Nanobody variants against D-alanine--poly(phosphoribitol) ligase subunit 2

The surface that this nanobody covers on its target, D-alanine--poly(phosphoribitol) ligase subunit 2 from Eubacteriales, centres on a helix that presents methionines, a valine and serines, followed by acidic side chains. Beside it lie the end of another helix and a short loop. The structures and binding effects described here come from computer prediction, so they are plausible estimates and not measurements.

Target sequence: MNELLEILHEINPATEFKGRTDLVDSGDLDSMSLVMLVSELNDEFDITIRVTDITPENFNSTENIMKLIHRLQSED

Starting nanobody: QLQLVESGGGLVQAGGSMRLSCAASGSISTDADGWHRQAPGKQRELVAAIHKDVILYDDSVKGRFTISRDNTKNTVYLQMNSLKVEDTAVYYCAYKPYGDDPRTYWGQGTQVTVSS

Residues are numbered sequentially along each chain, without an antibody numbering scheme. At the start, the binder's CDR2 lies along the target helix from Val35 to Asp43, CDR3 reaches from target Met32 and Met36 across to Glu10 and Ile11, and the framework meets target Ser31 and Met32. Each step makes one substitution in the incumbent, meaning the best design so far, and is judged against it.

The first step puts arginine in place of Tyr98, a CDR3 residue that rests against target Glu10, Ile11, Met36 and Glu40. The variant is expected to bind about as well as the start, which remains the incumbent. Arginine forms salt bridges with both glutamates and stays on Met36, but leaves Ile11. Elsewhere, binder Ala32 meets target Met36 and binder Ala94 parts from target Met32. The charge pairing may simply offset the lost ring packing.

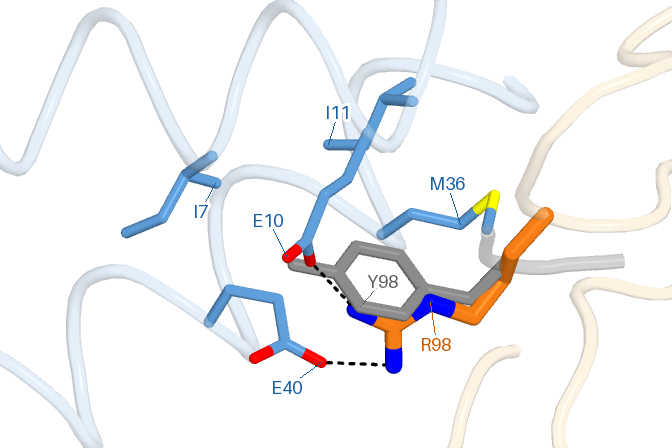
Arginine (orange) in place of Tyr98 (gray), with target Glu10, Ile11, Met36 and Glu40 in blue. Only one of the repeated predictions is pictured each time, with dashes for its possible hydrogen bonds; the discussion ignores those that don't recur across predictions.

Next comes phenylalanine in place of His51, which sits in CDR2 over target Val35, Met36 and Ser39 and hydrogen-bonds to Glu40. Predicted binding is essentially unchanged, and histidine stays. Phenylalanine covers the same residues without the hydrogen bond. Binder Ala32 and Ala49 gain contact with target Met36 and Ser31, while binder Lys52 and Ala94 lose target Asp43 and Met32, respectively. These gains and losses appear to balance.

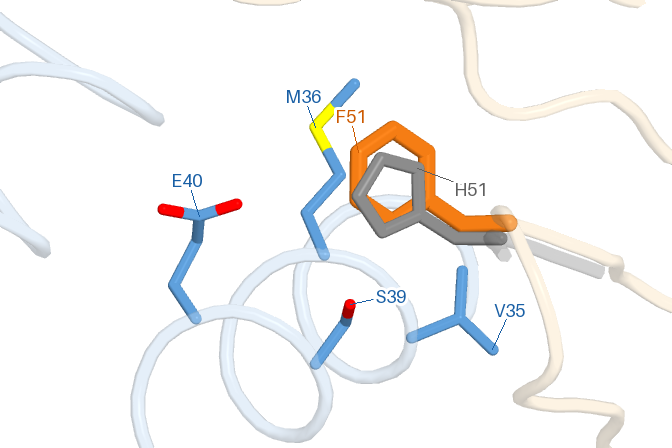
Phenylalanine in place of His51, beside target Val35, Met36, Ser39 and Glu40.

Glutamine in place of Ile50 alters a CDR2 residue that only grazes target Val35. Neither a stronger nor a weaker binder is expected, so the incumbent stands. Glutamine is just as marginal to the interface, which probably explains why its polarity matters little.

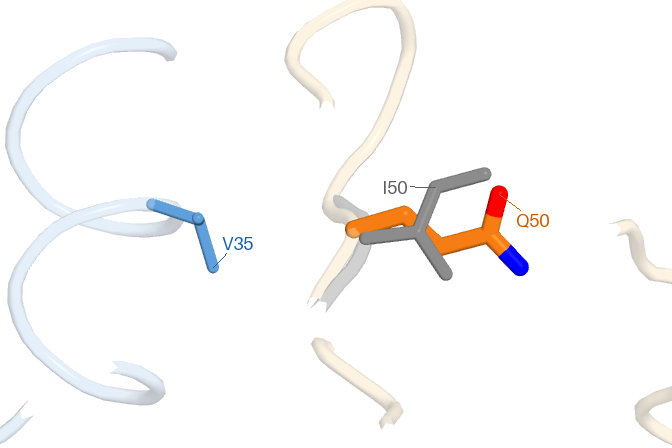
Glutamine in place of Ile50, with target Val35.

In CDR3, tryptophan in place of Pro102 replaces a small ring lying against target Ile11 and Pro13. The result is expected to be a comparable binder and is not kept. The indole lies along the target's Asn12, Pro13 and Ala14 and gives up Ile11, so the extra bulk seems to move the contact without improving it.

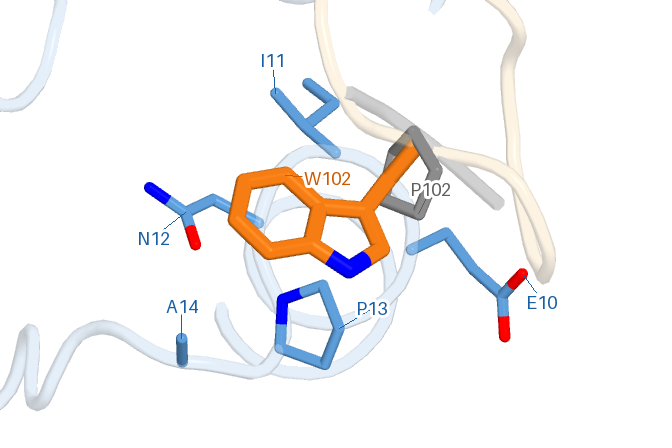
Tryptophan in place of Pro102, near target Ile11, Asn12, Pro13 and Ala14.

Phenylalanine in place of Tyr98 removes the hydroxyl from the ring that contacts target Glu10, Ile11, Met36 and Glu40. Expected binding stays level, and tyrosine is retained. Phenylalanine touches the same residues, while binder Asp100 comes close to the like-charged target Glu10. The ring, more than its hydroxyl, appears to do the work here.

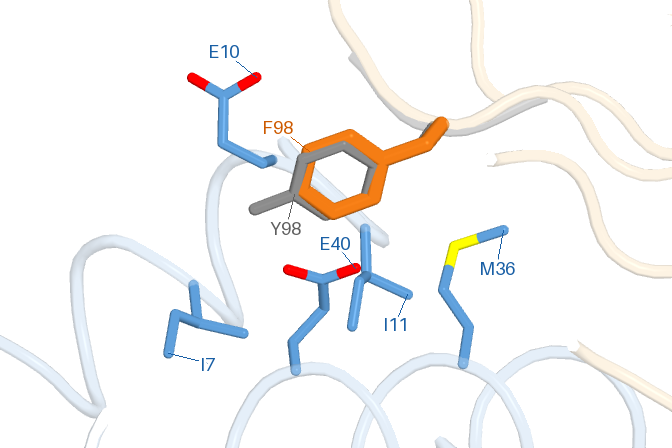
Phenylalanine in place of Tyr98, among target Glu10, Ile11, Met36 and Glu40.

The following step tries arginine in place of Lys52, the CDR2 residue that forms salt bridges with target Glu40 and Asp43. This is expected to be an equally good binder, leaving the incumbent as it is. Arginine preserves both bridges and adds a hydrogen bond to target Ser39, which may be worth little where water competes for the same groups.

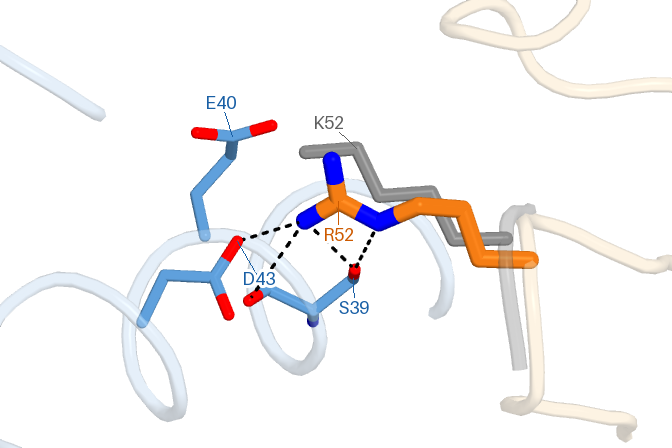
Arginine in place of Lys52, with target Ser39, Glu40 and Asp43.

Aspartate in place of Lys52 reverses the charge that pairs with target Glu40 and Asp43. The prediction shows no real change in binding, and lysine stays. Aspartate loses the salt bridges and hydrogen-bonds to target Ser39. Since either charge is tolerated, the bridges probably contribute little, as is common for exposed ion pairs.

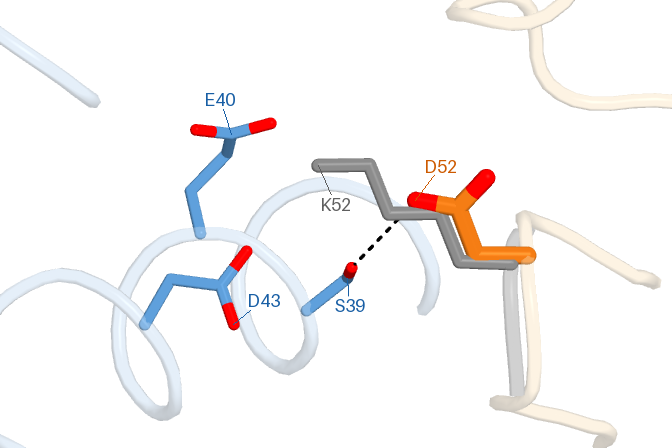
Aspartate in place of Lys52, with target Ser39, Glu40 and Asp43.

In CDR1, methionine in place of Asp33 changes a residue that only brushes target Met32. The variant is expected to be a stronger binder and becomes the incumbent. Binder Met33 is no more engaged with the target, and binder Ala94 loses its contact with target Met32, so the contacts do not explain the gain. One possibility is that removing a charge next to a nonpolar patch makes that patch easier to bury.

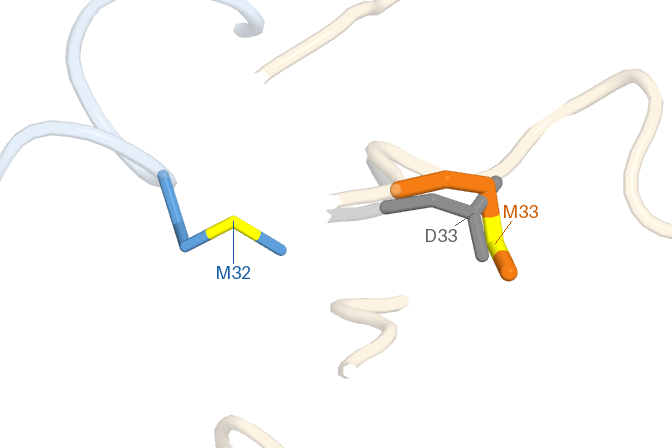
Methionine in place of Asp33, next to target Met32.

With Met33 carried forward, the next substitution is tyrosine in place of His51. In this incumbent the histidine lies on target Val35, Met36 and Ser39, and its hydrogen bond goes to Ser39. A stronger binder is expected, and the tyrosine is adopted. It keeps the packing and extends to target Glu40, both resting on it and hydrogen-bonding to it. Phenylalanine made no difference in the earlier background, which suggests that the benefit lies in combining a large ring with a donor at its tip.

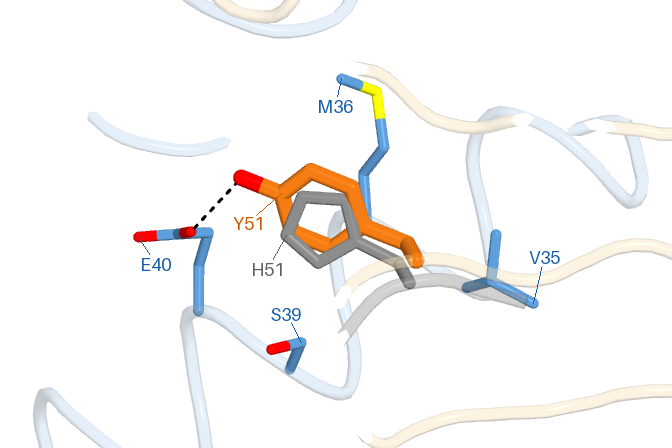
Tyrosine in place of His51, beside target Val35, Met36, Ser39 and Glu40.

Glycine in place of Pro102 removes the side chain that leans on target Ile11 and Pro13. This design is expected to be a stronger binder and takes over as the incumbent. Glycine makes only glancing contact with target Ile11, Asn12 and Pro13, so added packing is not the explanation. Its backbone freedom, which neither proline nor tryptophan offers, may let CDR3 settle with less strain.

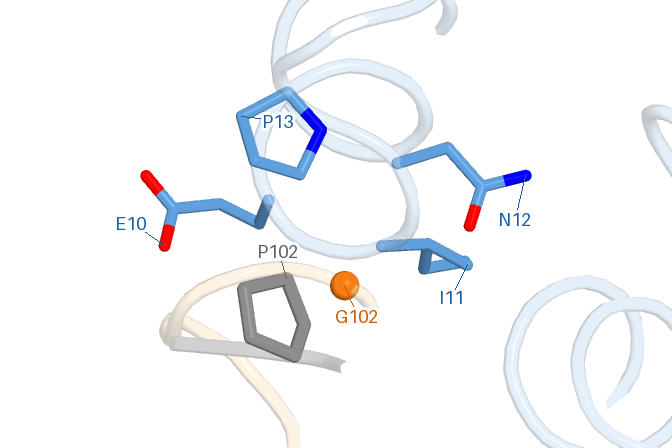
Glycine in place of Pro102, near target Ile11, Asn12 and Pro13.

The incumbent, now carrying Met33, Tyr51 and Gly102, receives valine in place of Tyr95, a residue at the base of CDR3 that scarcely reaches target Met32. The expectation is a weaker binder, and the substitution is dropped. Valine has the same faint contact, so the interface offers no explanation. The tyrosine may support the nanobody's own structure next to Lys96, which does engage the target.

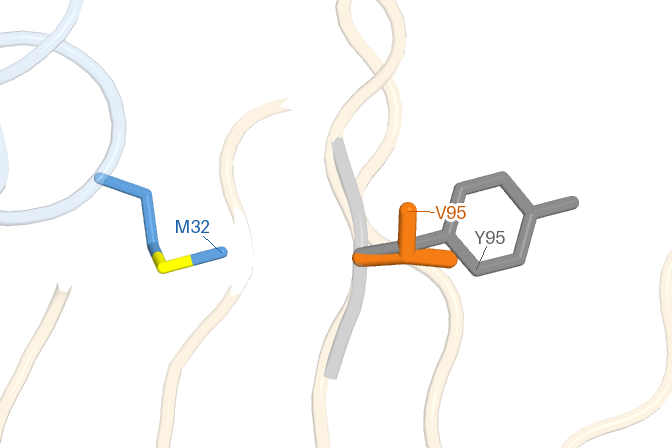
Valine in place of Tyr95, with target Met32.

Leucine in place of Val54 lengthens a CDR2 side chain seated on target Val35, Val38 and Ser39. It is expected to give a weaker binder, so valine stays. Leucine touches the same residues, and binder Lys52 regains a salt bridge to target Asp43 that the incumbent lacks. The contacts alone do not account for the loss, but the longer side chain may fit less comfortably against the helix.

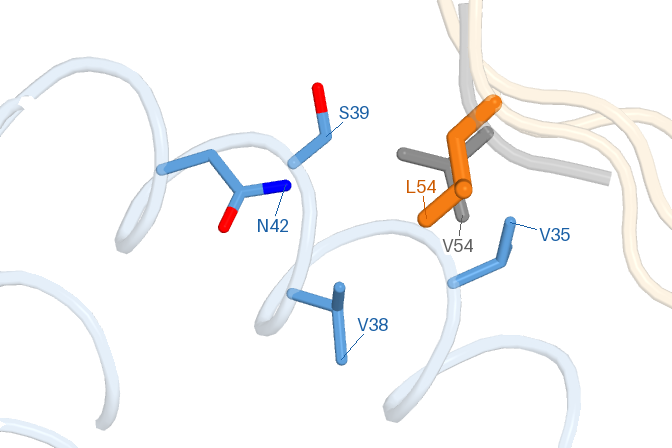
Leucine in place of Val54, by target Val35, Val38, Ser39 and Asn42.

Aspartate in place of Tyr98 puts a short acid where the ring spans target Glu10, Ile11, Met36 and Glu40. The variant is expected to be a weaker binder and is set aside. Aspartate packs only against Met36 and sits near the negative charge of Glu40. Binder Tyr51 also stops packing against Glu40, and binder Gly99 loses its backbone hydrogen bond with target Glu10. Lost packing and charge repulsion probably combine to unsettle the neighbouring contacts.

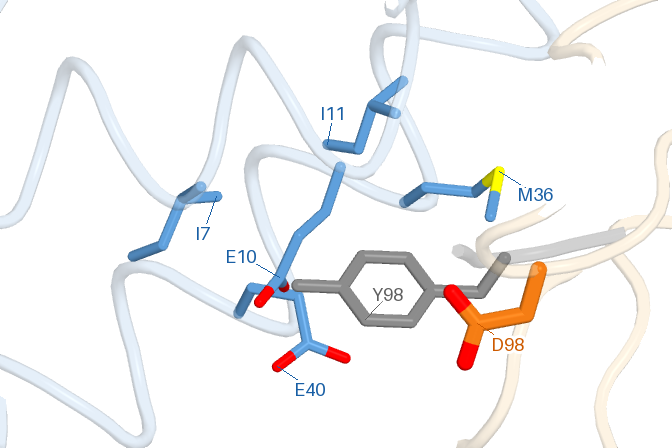
Aspartate in place of Tyr98, among target Glu10, Ile11, Met36 and Glu40.

Back in CDR2, tyrosine in place of Val54 brings a ring to the spot over target Val35, Val38 and Ser39. A weaker binder is expected, and the incumbent holds. Tyrosine keeps Val35 and Val38, leaves Ser39, and reaches target Ile54 and the backbone of target Ile49, to which it hydrogen-bonds. Binder Lys52 again pairs with target Asp43. Taken with leucine, this suggests that the position suits a compact side chain, even when a larger one finds new partners.

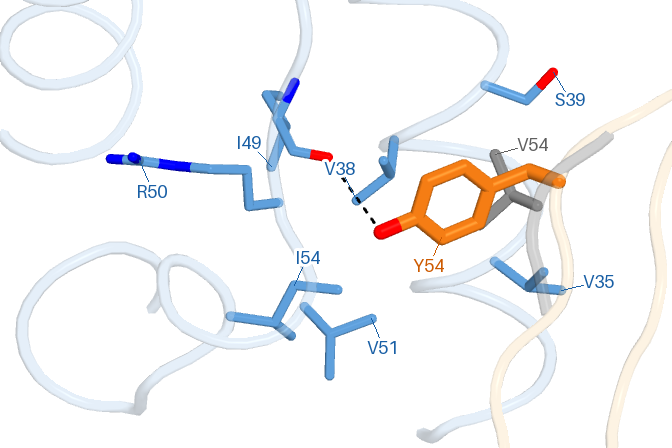
Tyrosine in place of binder Val54, with target Val35, Val38, Ser39, Ile49 and Ile54.

Tryptophan in place of Tyr98 enlarges the ring that meets target Glu10, Ile11, Met36 and Glu40. Binding is expected to be much the same, and tyrosine remains. Tryptophan holds all those contacts and adds target Ile7, while binder Leu56 picks up target Ser31. The site seems to accept different aromatic rings without rewarding extra size.

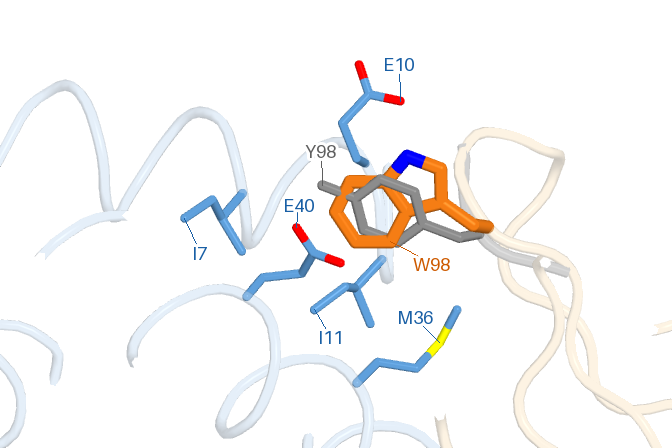
Tryptophan in place of Tyr98, among target Ile7, Glu10, Ile11, Met36 and Glu40.

Isoleucine in place of Tyr51 replaces the ring that covers target Val35, Met36, Ser39 and Glu40 and hydrogen-bonds to that glutamate. This variant is expected to be a far weaker binder and is discarded. Isoleucine reaches only Val35 and Met36. A new hydrogen bond from binder Tyr98 to target Glu40 and a salt bridge from binder Lys52 to target Asp43 do not compensate. A short, branched side chain apparently cannot span this face of the helix as a flat ring does.

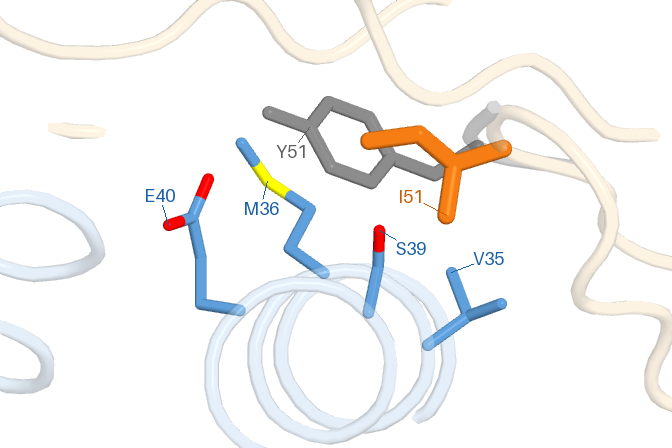
Isoleucine in place of Tyr51, beside target Val35, Met36, Ser39 and Glu40.

Methionine in place of Ile55 changes a CDR2 residue at the fringe of target Val51. It is expected to make a similar binder and is not carried forward. Methionine only skims target Val35 and Val51, probably too lightly to matter.

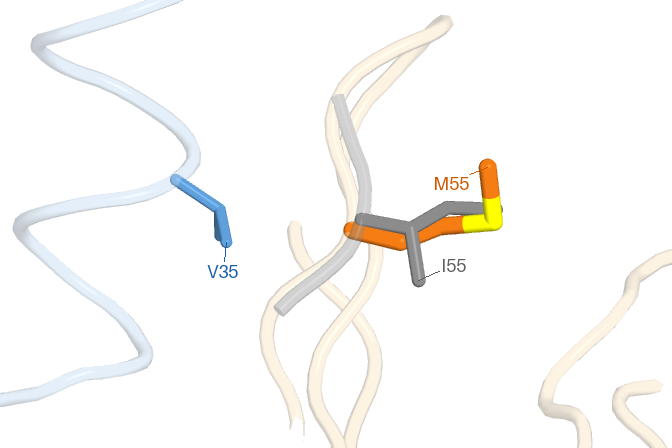
Methionine in place of Ile55, with target Val35.

Valine in place of Ala49 enlarges a small CDR2 side chain that contacts target Val35. Expected binding is on a par with the incumbent, which stays. Valine touches target Ser31 and Met32 as well as Val35, so there appears to be room for it but little to gain from filling the space.

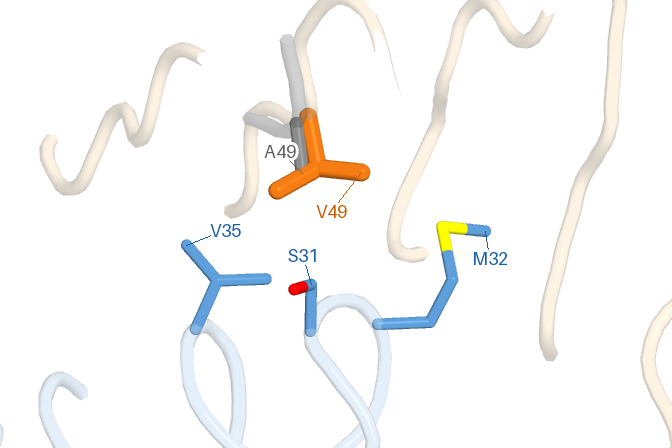
Valine in place of Ala49, near target Ser31, Met32 and Val35.

The best design overall has methionine in place of Asp33, tyrosine in place of His51 and glycine in place of Pro102. It is expected to be a far stronger binder than the start, and its interface is predicted with confidence.

Final nanobody: QLQLVESGGGLVQAGGSMRLSCAASGSISTDAMGWHRQAPGKQRELVAAIYKDVILYDDSVKGRFTISRDNTKNTVYLQMNSLKVEDTAVYYCAYKPYGDDGRTYWGQGTQVTVSS

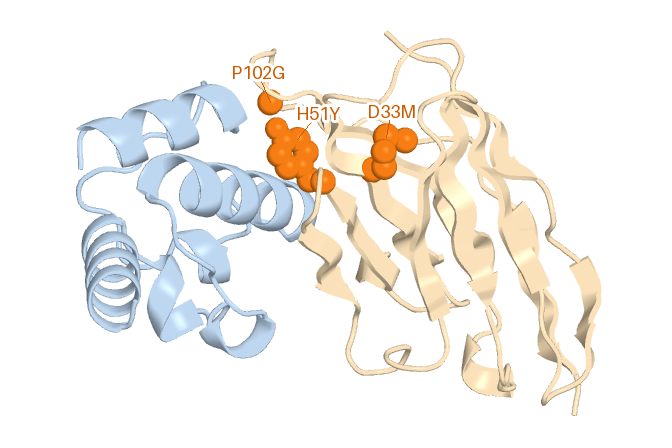
The whole final complex, with the target pale blue, the binder pale orange and the side chains that differ from the start as orange spheres.

Against this target, the predictions favor an interface built around aromatic rings at binder positions 51 and 98, both touching target Met36 and Glu40. Position 51 does best with tyrosine, which also covers target Val35 and Ser39 and hydrogen-bonds to Glu40. Position 98 is more permissive: tyrosine, phenylalanine and tryptophan all serve, as does arginine, which pairs with the nearby glutamates. At binder position 54, compact valine is preferred over target Val35, Val38 and Ser39. Binder Lys96 and Gly99 supply hydrogen bonds to the target stretch from Glu10 to Asn12, and binder His36, Leu46 and Leu56 add packing, though no substitution tests their importance.

At the margins of the interface, the predictions favor methionine over aspartate at binder position 33, glycine at 102 and tyrosine at 95, for reasons that direct contacts do not reveal. They disfavor a short aliphatic side chain at 51 most of all, and also an acid at 98, larger residues at 54 and valine at 95. Changing the charge at 52, or adding contacts through valine at 49 or tryptophan at 98, leaves expected binding about where it is.